# Side-chain changes in a minibinder against a YCII-related protein

The target is a YCII-related domain-containing protein from the Sordariomycetes, a class of fungi. Its site is largely helical, mixing nonpolar and charged side chains, with loops at the edges.

Target sequence: MPGQNDFLVQIPDQENALQKRMANIGAHLAHNKPLLEQGTLILSGPTLTRHPDTPAEGLSITGSVLILRTGTEEEVRRMLAKDPLAKVGVWNMDRVTVTPYRCGLWRPY

Starting sequence of the 64-residue minibinder: SKKEREAKEIISAIQDLQAFIASLLKEGEEKGGKPSPISQRFIQEALNYITIAIKALIRVLNSN

Folding the sequences together gives this model.
């Protein structure tokens, strides 16, 4: 049980990152699947400027939100740095916020 | 050309997502069933990104 703390992570994308995000999203998904299976990743998804009015409009992605379950903020930041979106410069790693969090009510997989 | 390079990058991203989906479907088949609930969520997310990528490709191909 050591190091089982939740952290709410908010990461804005770099400016004009959408094409690079699209080019690397497959790698990002493949990287995160085992983390979700292991229970380290609790939740992940993109942030938007707004919800689309129609499905065909697509998504106006501005960054990511994650909830990670690990031991310390330093471990969180090391995990984020290994993500393909961090490695290729989609995420603005200078503007990551990491907030101690407690998942009180949620629906697990 | 720039247009051709951008289109190839988008097509490659779609192909990567399709291969990812196929691998998850194959894992389910090899176990005699459907993908796990987690794999089903990843398949849906990959499909959502394919839709976004197709829209981006259409914009590139319609540009001058």
């Amino acid at each position: 049980m050591p190091g089982q703390n939740d952290f709410l992570v908010q990461i804005p994308d770099q400016e004009n990152a959408l094409q690079k995000r699209m080019a690397n999203i497959g790698a990002h998904l493949a990287h995160n699947k085992p983390l979700l299976e292991q229970g380290t990743l609790i939740l992940s998804g993109p942030t938007l400027t707004r919800h689309p009015d129609t499905p065909a409009e697509g998504l106006s992605i501005t960054g990511s939100v994650l909830i990670l379950r690990t031991g310390t903020e330093e471990e969180v930041r090391r995990m984020l740095a290994k993500d393909p979106l961090a490695k290729v410069g989609v995420w603005n790693m200078d503007r990551v916020t990491v907030t101690p969090y407690r998942c009180g009510l949620w629906r697990p997989y | 050309s720039k247009k051709e390079r951008e289109a190839k990058e988008i097509i490659s991203a779609i192909q990567d997502l399709q291969a990812f989906i196929a691998s998850l479907l194959k894992e389910g088949e090899e176990k005699g069933g459907k993908p796990s609930p987690i794999s089903q969520r990843f398949i849906q997310e990959a499909l959502n990104y394919i839709t976004i990528a197709i829209k981006a490709l259409i914009r590139v191909l319609n540009s001058n």

All structures and effects on binding described here are computed estimates, plausible but not measured.

The starting binder uses two helices. On the first, L17, F20 and L24 lie along the target from I25 to K33, and E9 hydrogen-bonds to target Q19. On the second, I38 and F42 sit around target L36, while Y49 and I52 meet target M22. Each mutant is made from, and compared with, the best design so far. Changes always refer to the binder.

## 1. K55->F

With K55->F, predicted binding is greatly reduced. The lysine, on the second helix, rests against target E57 and hydrogen-bonds to its backbone, a bond that a phenyl ring cannot make. That loss may matter in this particular sequence, but the mutant cannot be placed reliably on the target, so the cause is uncertain. The starting design stays.

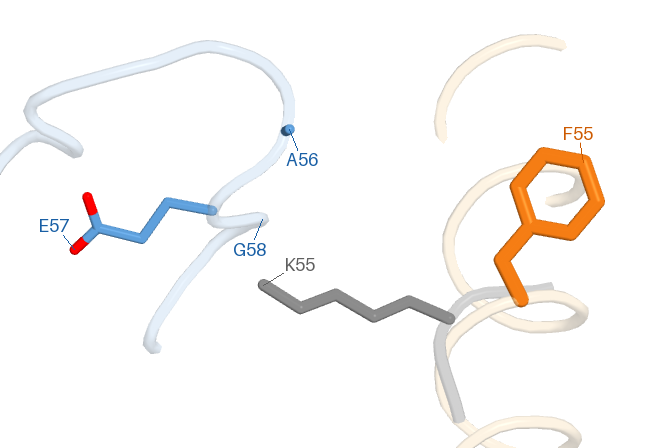
K55->F laid onto the earlier design's pose, with the old side chain gray, the new one orange, and target A56, E57 and G58 blue. These views use one predicted model apiece and draw its polar contacts as dashes; the discussion ignores those that don't recur across predictions.

## 2. L24->Q/E45->G/A46->Q

The calculation strongly disfavors L24->Q/E45->G/A46->Q, and the mutant is dropped. Binder L24 lies against target K33, whereas E45 and A46 only graze the surface near target L29. The mutant yields no trustworthy complex. Glutamine makes position 24 more polar and glycine tends to destabilize helices, but no single change can be blamed.

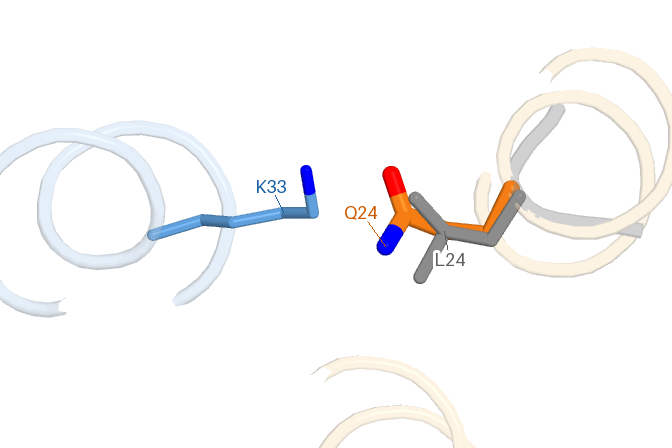
L24->Q beside target K33, superimposed on the earlier design's pose.

## 3. Q18->E

Q18->E leaves predicted binding essentially unchanged. Neither side chain at this first-helix position keeps contact with the target, which probably explains why the added charge matters little. Q18 is retained.

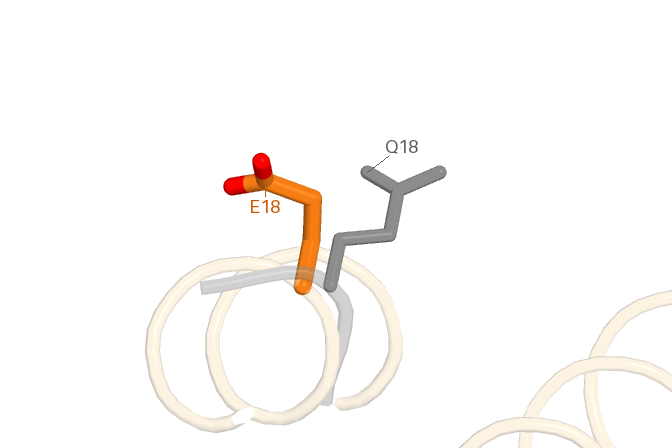
Q18->E, with no target residue near enough to be drawn.

## 4. A56->M

The A56->M mutant is predicted to bind better and becomes the best design so far. Alanine, late in the second helix, makes no lasting contact, while methionine reaches target L18 and M22. A long, flexible, nonpolar side chain plausibly buries hydrophobic surface that a methyl group leaves open.

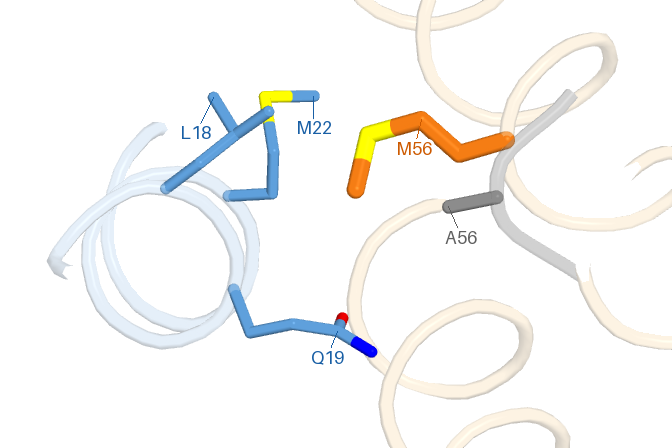
A56->M with target L18, Q19 and M22.

## 5. K55->F

Repeated alongside M56, K55->F comes out far behind in the prediction and is discarded. Here the lysine hydrogen-bonds to the backbone of target P55 and leans on target A56. With phenylalanine there is again no dependable bound arrangement, so the contacts cannot show what the ring does in this background.

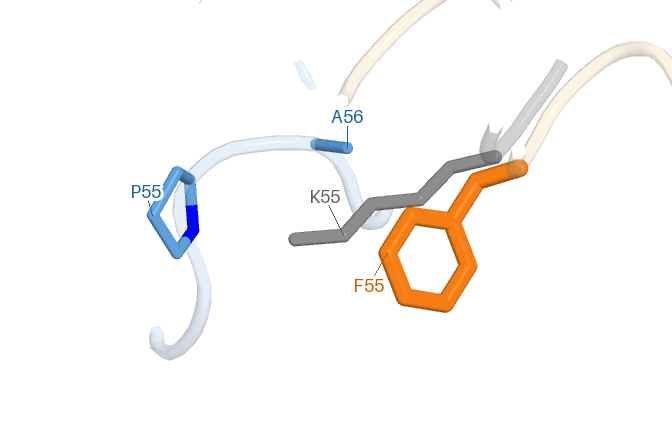
K55->F near target P55 and A56.

## 6. E6->T/Y49->M/M56->S

Predicted binding falls sharply with E6->T/Y49->M/M56->S, and none of the changes is kept. Threonine only brushes target Q19, against which glutamate rested. Methionine at position 49 keeps the tyrosine's contact with target I25 but loses target M22, and serine at 56 gives up target L18 and M22. Uncovering that target methionine is a likely cause, although the changes are not separated.

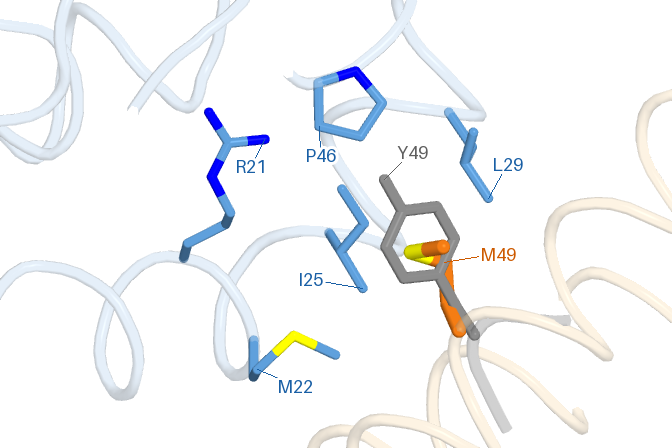
Y49->M among target R21, M22, I25, L29 and P46.

## 7. I10->F

The calculation is about neutral toward I10->F. Isoleucine on the first helix touches target Q19, and the larger phenylalanine meets target M22 instead. The exchange of partners appears to bring no net gain, and I10 remains.

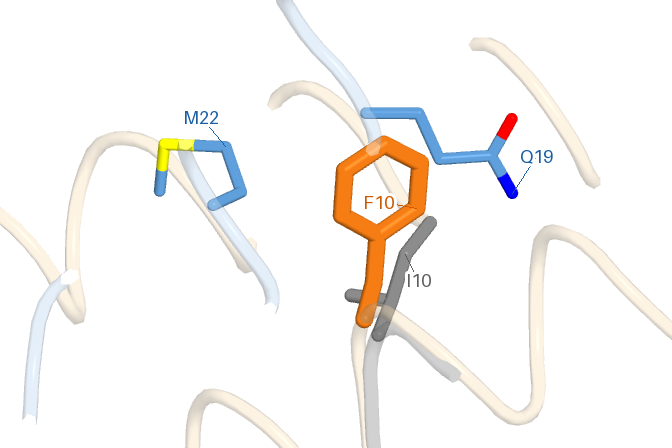
I10->F with target Q19 and M22.

## 8. R41->L/A53->L

R41->L/A53->L comes out ahead in the prediction, and both second-helix changes are carried forward. Leucine at 53 settles against target M22, which alanine scarcely reached. Leucine at 41 gives up the arginine's contact with target Y109 and only skims target L36, while binder M56 loses target L18. Fuller nonpolar packing around target M22 is the more evident explanation, but neither change is tested alone.

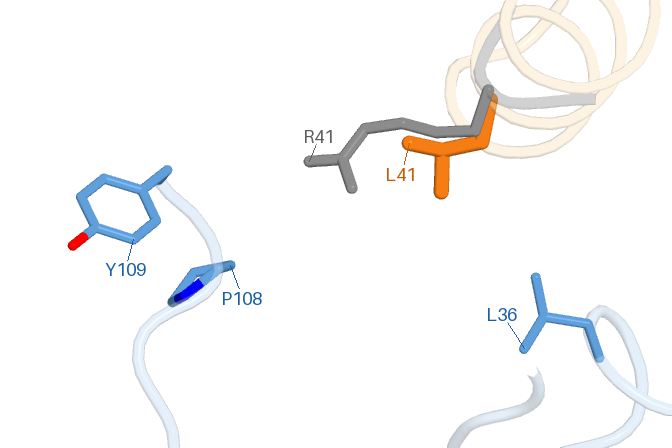
R41->L with target L36, P108 and Y109.

## 9. L17->R

The L17->R mutant is predicted to bind far worse, so leucine stays. This first-helix residue covers target I25 and G26, where the glycine's lack of a side chain permits a close approach. A long, charged arginine probably suits that snug, nonpolar spot poorly, though no reliable model of the mutant complex is available to confirm it.

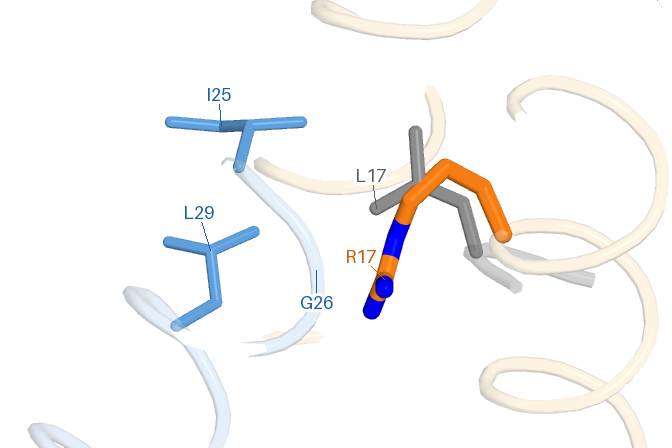
L17->R facing target I25, G26 and L29.

## 10. D16->F/I38->H

Predicted binding holds roughly level with D16->F/I38->H, which is not adopted. Aspartate hardly reaches target A23, whereas phenylalanine lies over target G26 and A27. Histidine preserves the isoleucine's contacts with target L36 and E37. Meanwhile binder L17 loses target I25, which may offset the new aromatic packing.

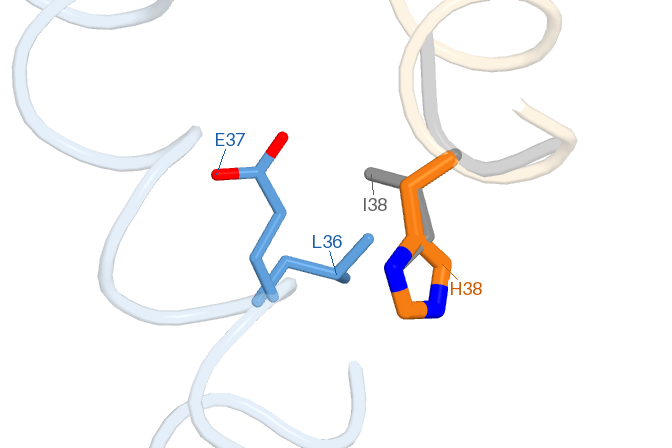
I38->H beside target L36 and E37.

## 11. F42->I/T51->I/K55->F

F42->I/T51->I/K55->F improves predicted binding and becomes the best design so far. The smaller isoleucine at 42 keeps target K33 and L36 but releases target L29 and N32. Position 51 has no persistent contact before or after. Phenylalanine at 55 trades the lysine's hydrogen bond to the target P55 backbone for packing against target P55 and A56, and binder E9 gains contact with target A23.

Aromatic rings often pack well against proline, yet K55->F alone was strongly disfavored in mutants 1 and 5. Its effect seems to depend on the surrounding sequence, whether the accompanying changes or those inherited from mutant 8. Which change supplies the gain is unresolved.

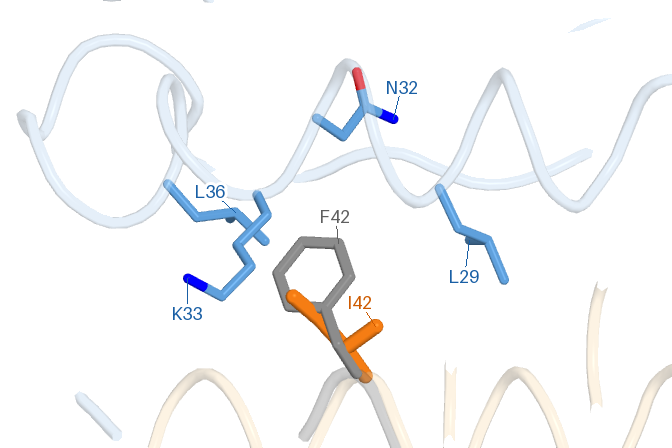
F42->I with target L29, N32, K33 and L36.

## 12. L24->D/L41->F/R59->Y

L24->D/L41->F/R59->Y is heavily disfavored by the calculation and set aside. Aspartate stays against target K33 and adds a salt bridge to it. Phenylalanine at 41 touches target Y109, as leucine by now also does. Tyrosine at 59 loses the arginine's hydrogen bond to the backbone of target A56.

Elsewhere binder I42 gains target L29, but binder E6 loses target Q19 and binder E9 loses target A23. The salt bridge evidently does not compensate, perhaps because exposed ion pairs compete with water and often contribute little.

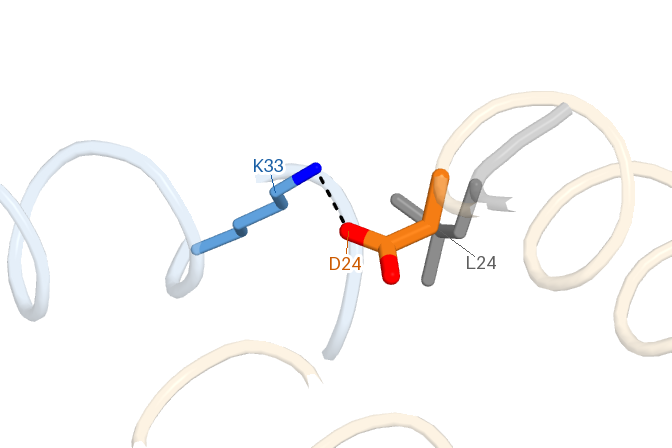
L24->D next to target K33.

## 13. L17->E/R59->P

A large drop in predicted binding follows L17->E/R59->P, and neither change is kept. Glutamate replaces the leucine's packing over target I25 and G26 with a hydrogen bond to that glycine's backbone. Proline loses the bond to target A56 and may distort the end of the second helix. The backbone hydrogen bond between binder E6 and target Q19 also disappears. The result agrees with mutant 9 in suggesting that charge suits position 17 poorly, although proline may share the responsibility.

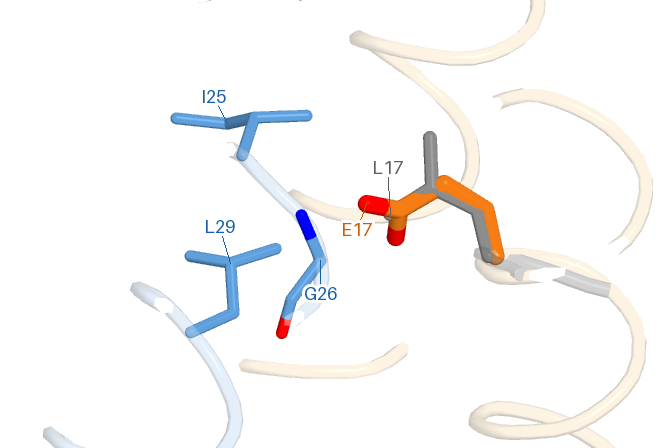
L17->E with target I25, G26 and L29.

## 14. E9->Q/A46->F

The prediction puts E9->Q/A46->F far behind, so the best design so far stands. Glutamine keeps the hydrogen bond to target Q19 but loses target A23. Phenylalanine covers target G26 and L29, where alanine only grazed the leucine. Binder F20 and E45 gain contacts nearby, while binder E6, A13 and L17 lose packing against target Q19, A23 and G26, respectively. The bulky ring may shift the first helix out of its seat, though the lost charge at position 9 could also count.

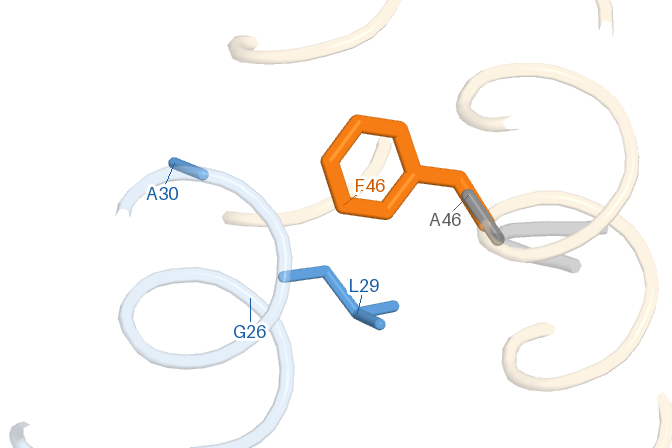
A46->F opposite target G26, L29 and A30.

## 15. E6->H

E6->H makes little difference to predicted binding and is not taken up. Histidine still rests against target Q19, but the backbone hydrogen bond is gone. That bond therefore seems dispensable when the packing remains.

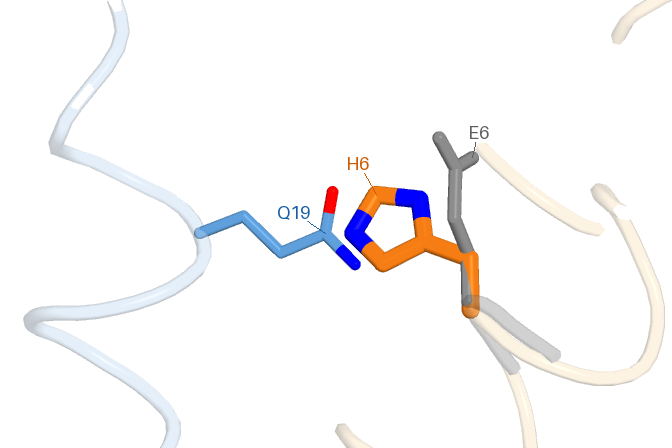
E6->H beside target Q19.

## 16. E9->K/E45->M

The E9->K/E45->M mutant is predicted to bind much worse and is rejected. Lysine loses both the hydrogen bond to target Q19 and the contact with target A23, and binder E6 loses its backbone bond to the same glutamine. Methionine at 45, like glutamate, only skirts target L29. The contacts point toward position 9, although the two changes are not isolated.

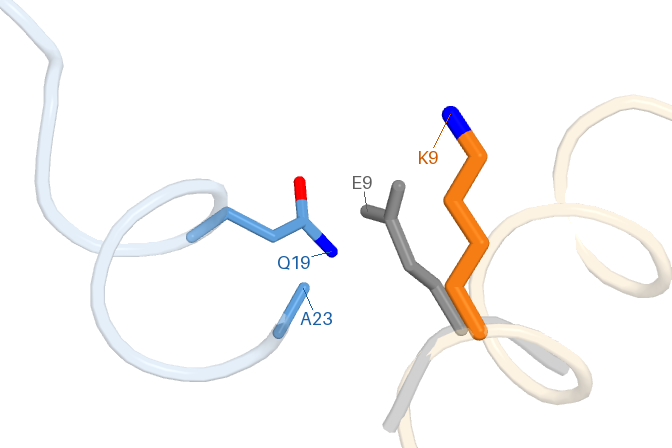
E9->K with target Q19 and A23.

## The final design and what the target favors

The best design overall is mutant 11, which carries R41->L/F42->I/T51->I/A53->L/K55->F/A56->M. It is predicted to bind far better than the start, and its interface is modelled with confidence.

Final sequence: SKKEREAKEIISAIQDLQAFIASLLKEGEEKGGKPSPISQLIIQEALNYIIILIFMLIRVLNSN

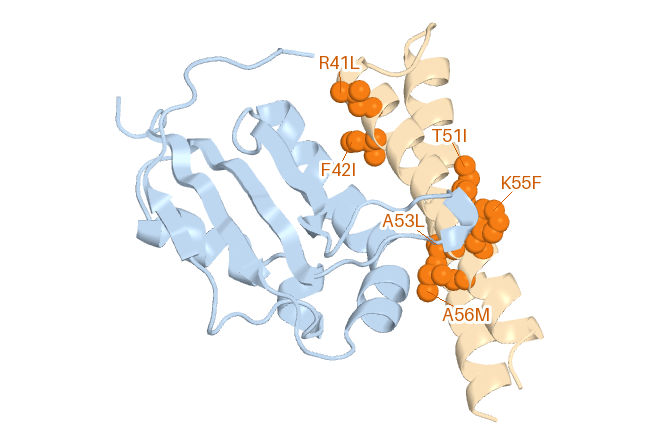
The whole final complex, with the target pale blue, the binder pale orange, and side chains that differ from the start as orange spheres.

The predictions favor sizeable hydrophobic side chains around target M22, supplied by binder Y49, I52, L53 and M56. Only M56 has its benefit shown by a single change. They also favor a nonpolar face along the target's helical surface: binder L17 on target I25 and G26, binder F20 on target L29 and A30, and binder L24, I38 and I42 around target K33 and L36. Binder L41 and F55 extend this packing to target Y109 and P55, respectively, although F55 is favored only in combination.

Polar contacts frame this face in the favored model. Binder E9 hydrogen-bonds to target Q19, binder E27 forms a salt bridge with target K33, and binder R59 bonds to the backbone of target A56.

The calculation argues most directly against charge at binder position 17. Combined changes also caution against uncovering target M22, making binder position 24 polar, enlarging position 46, or replacing E9 or R59. New contacts gained at the expense of established ones often bring no predicted advantage.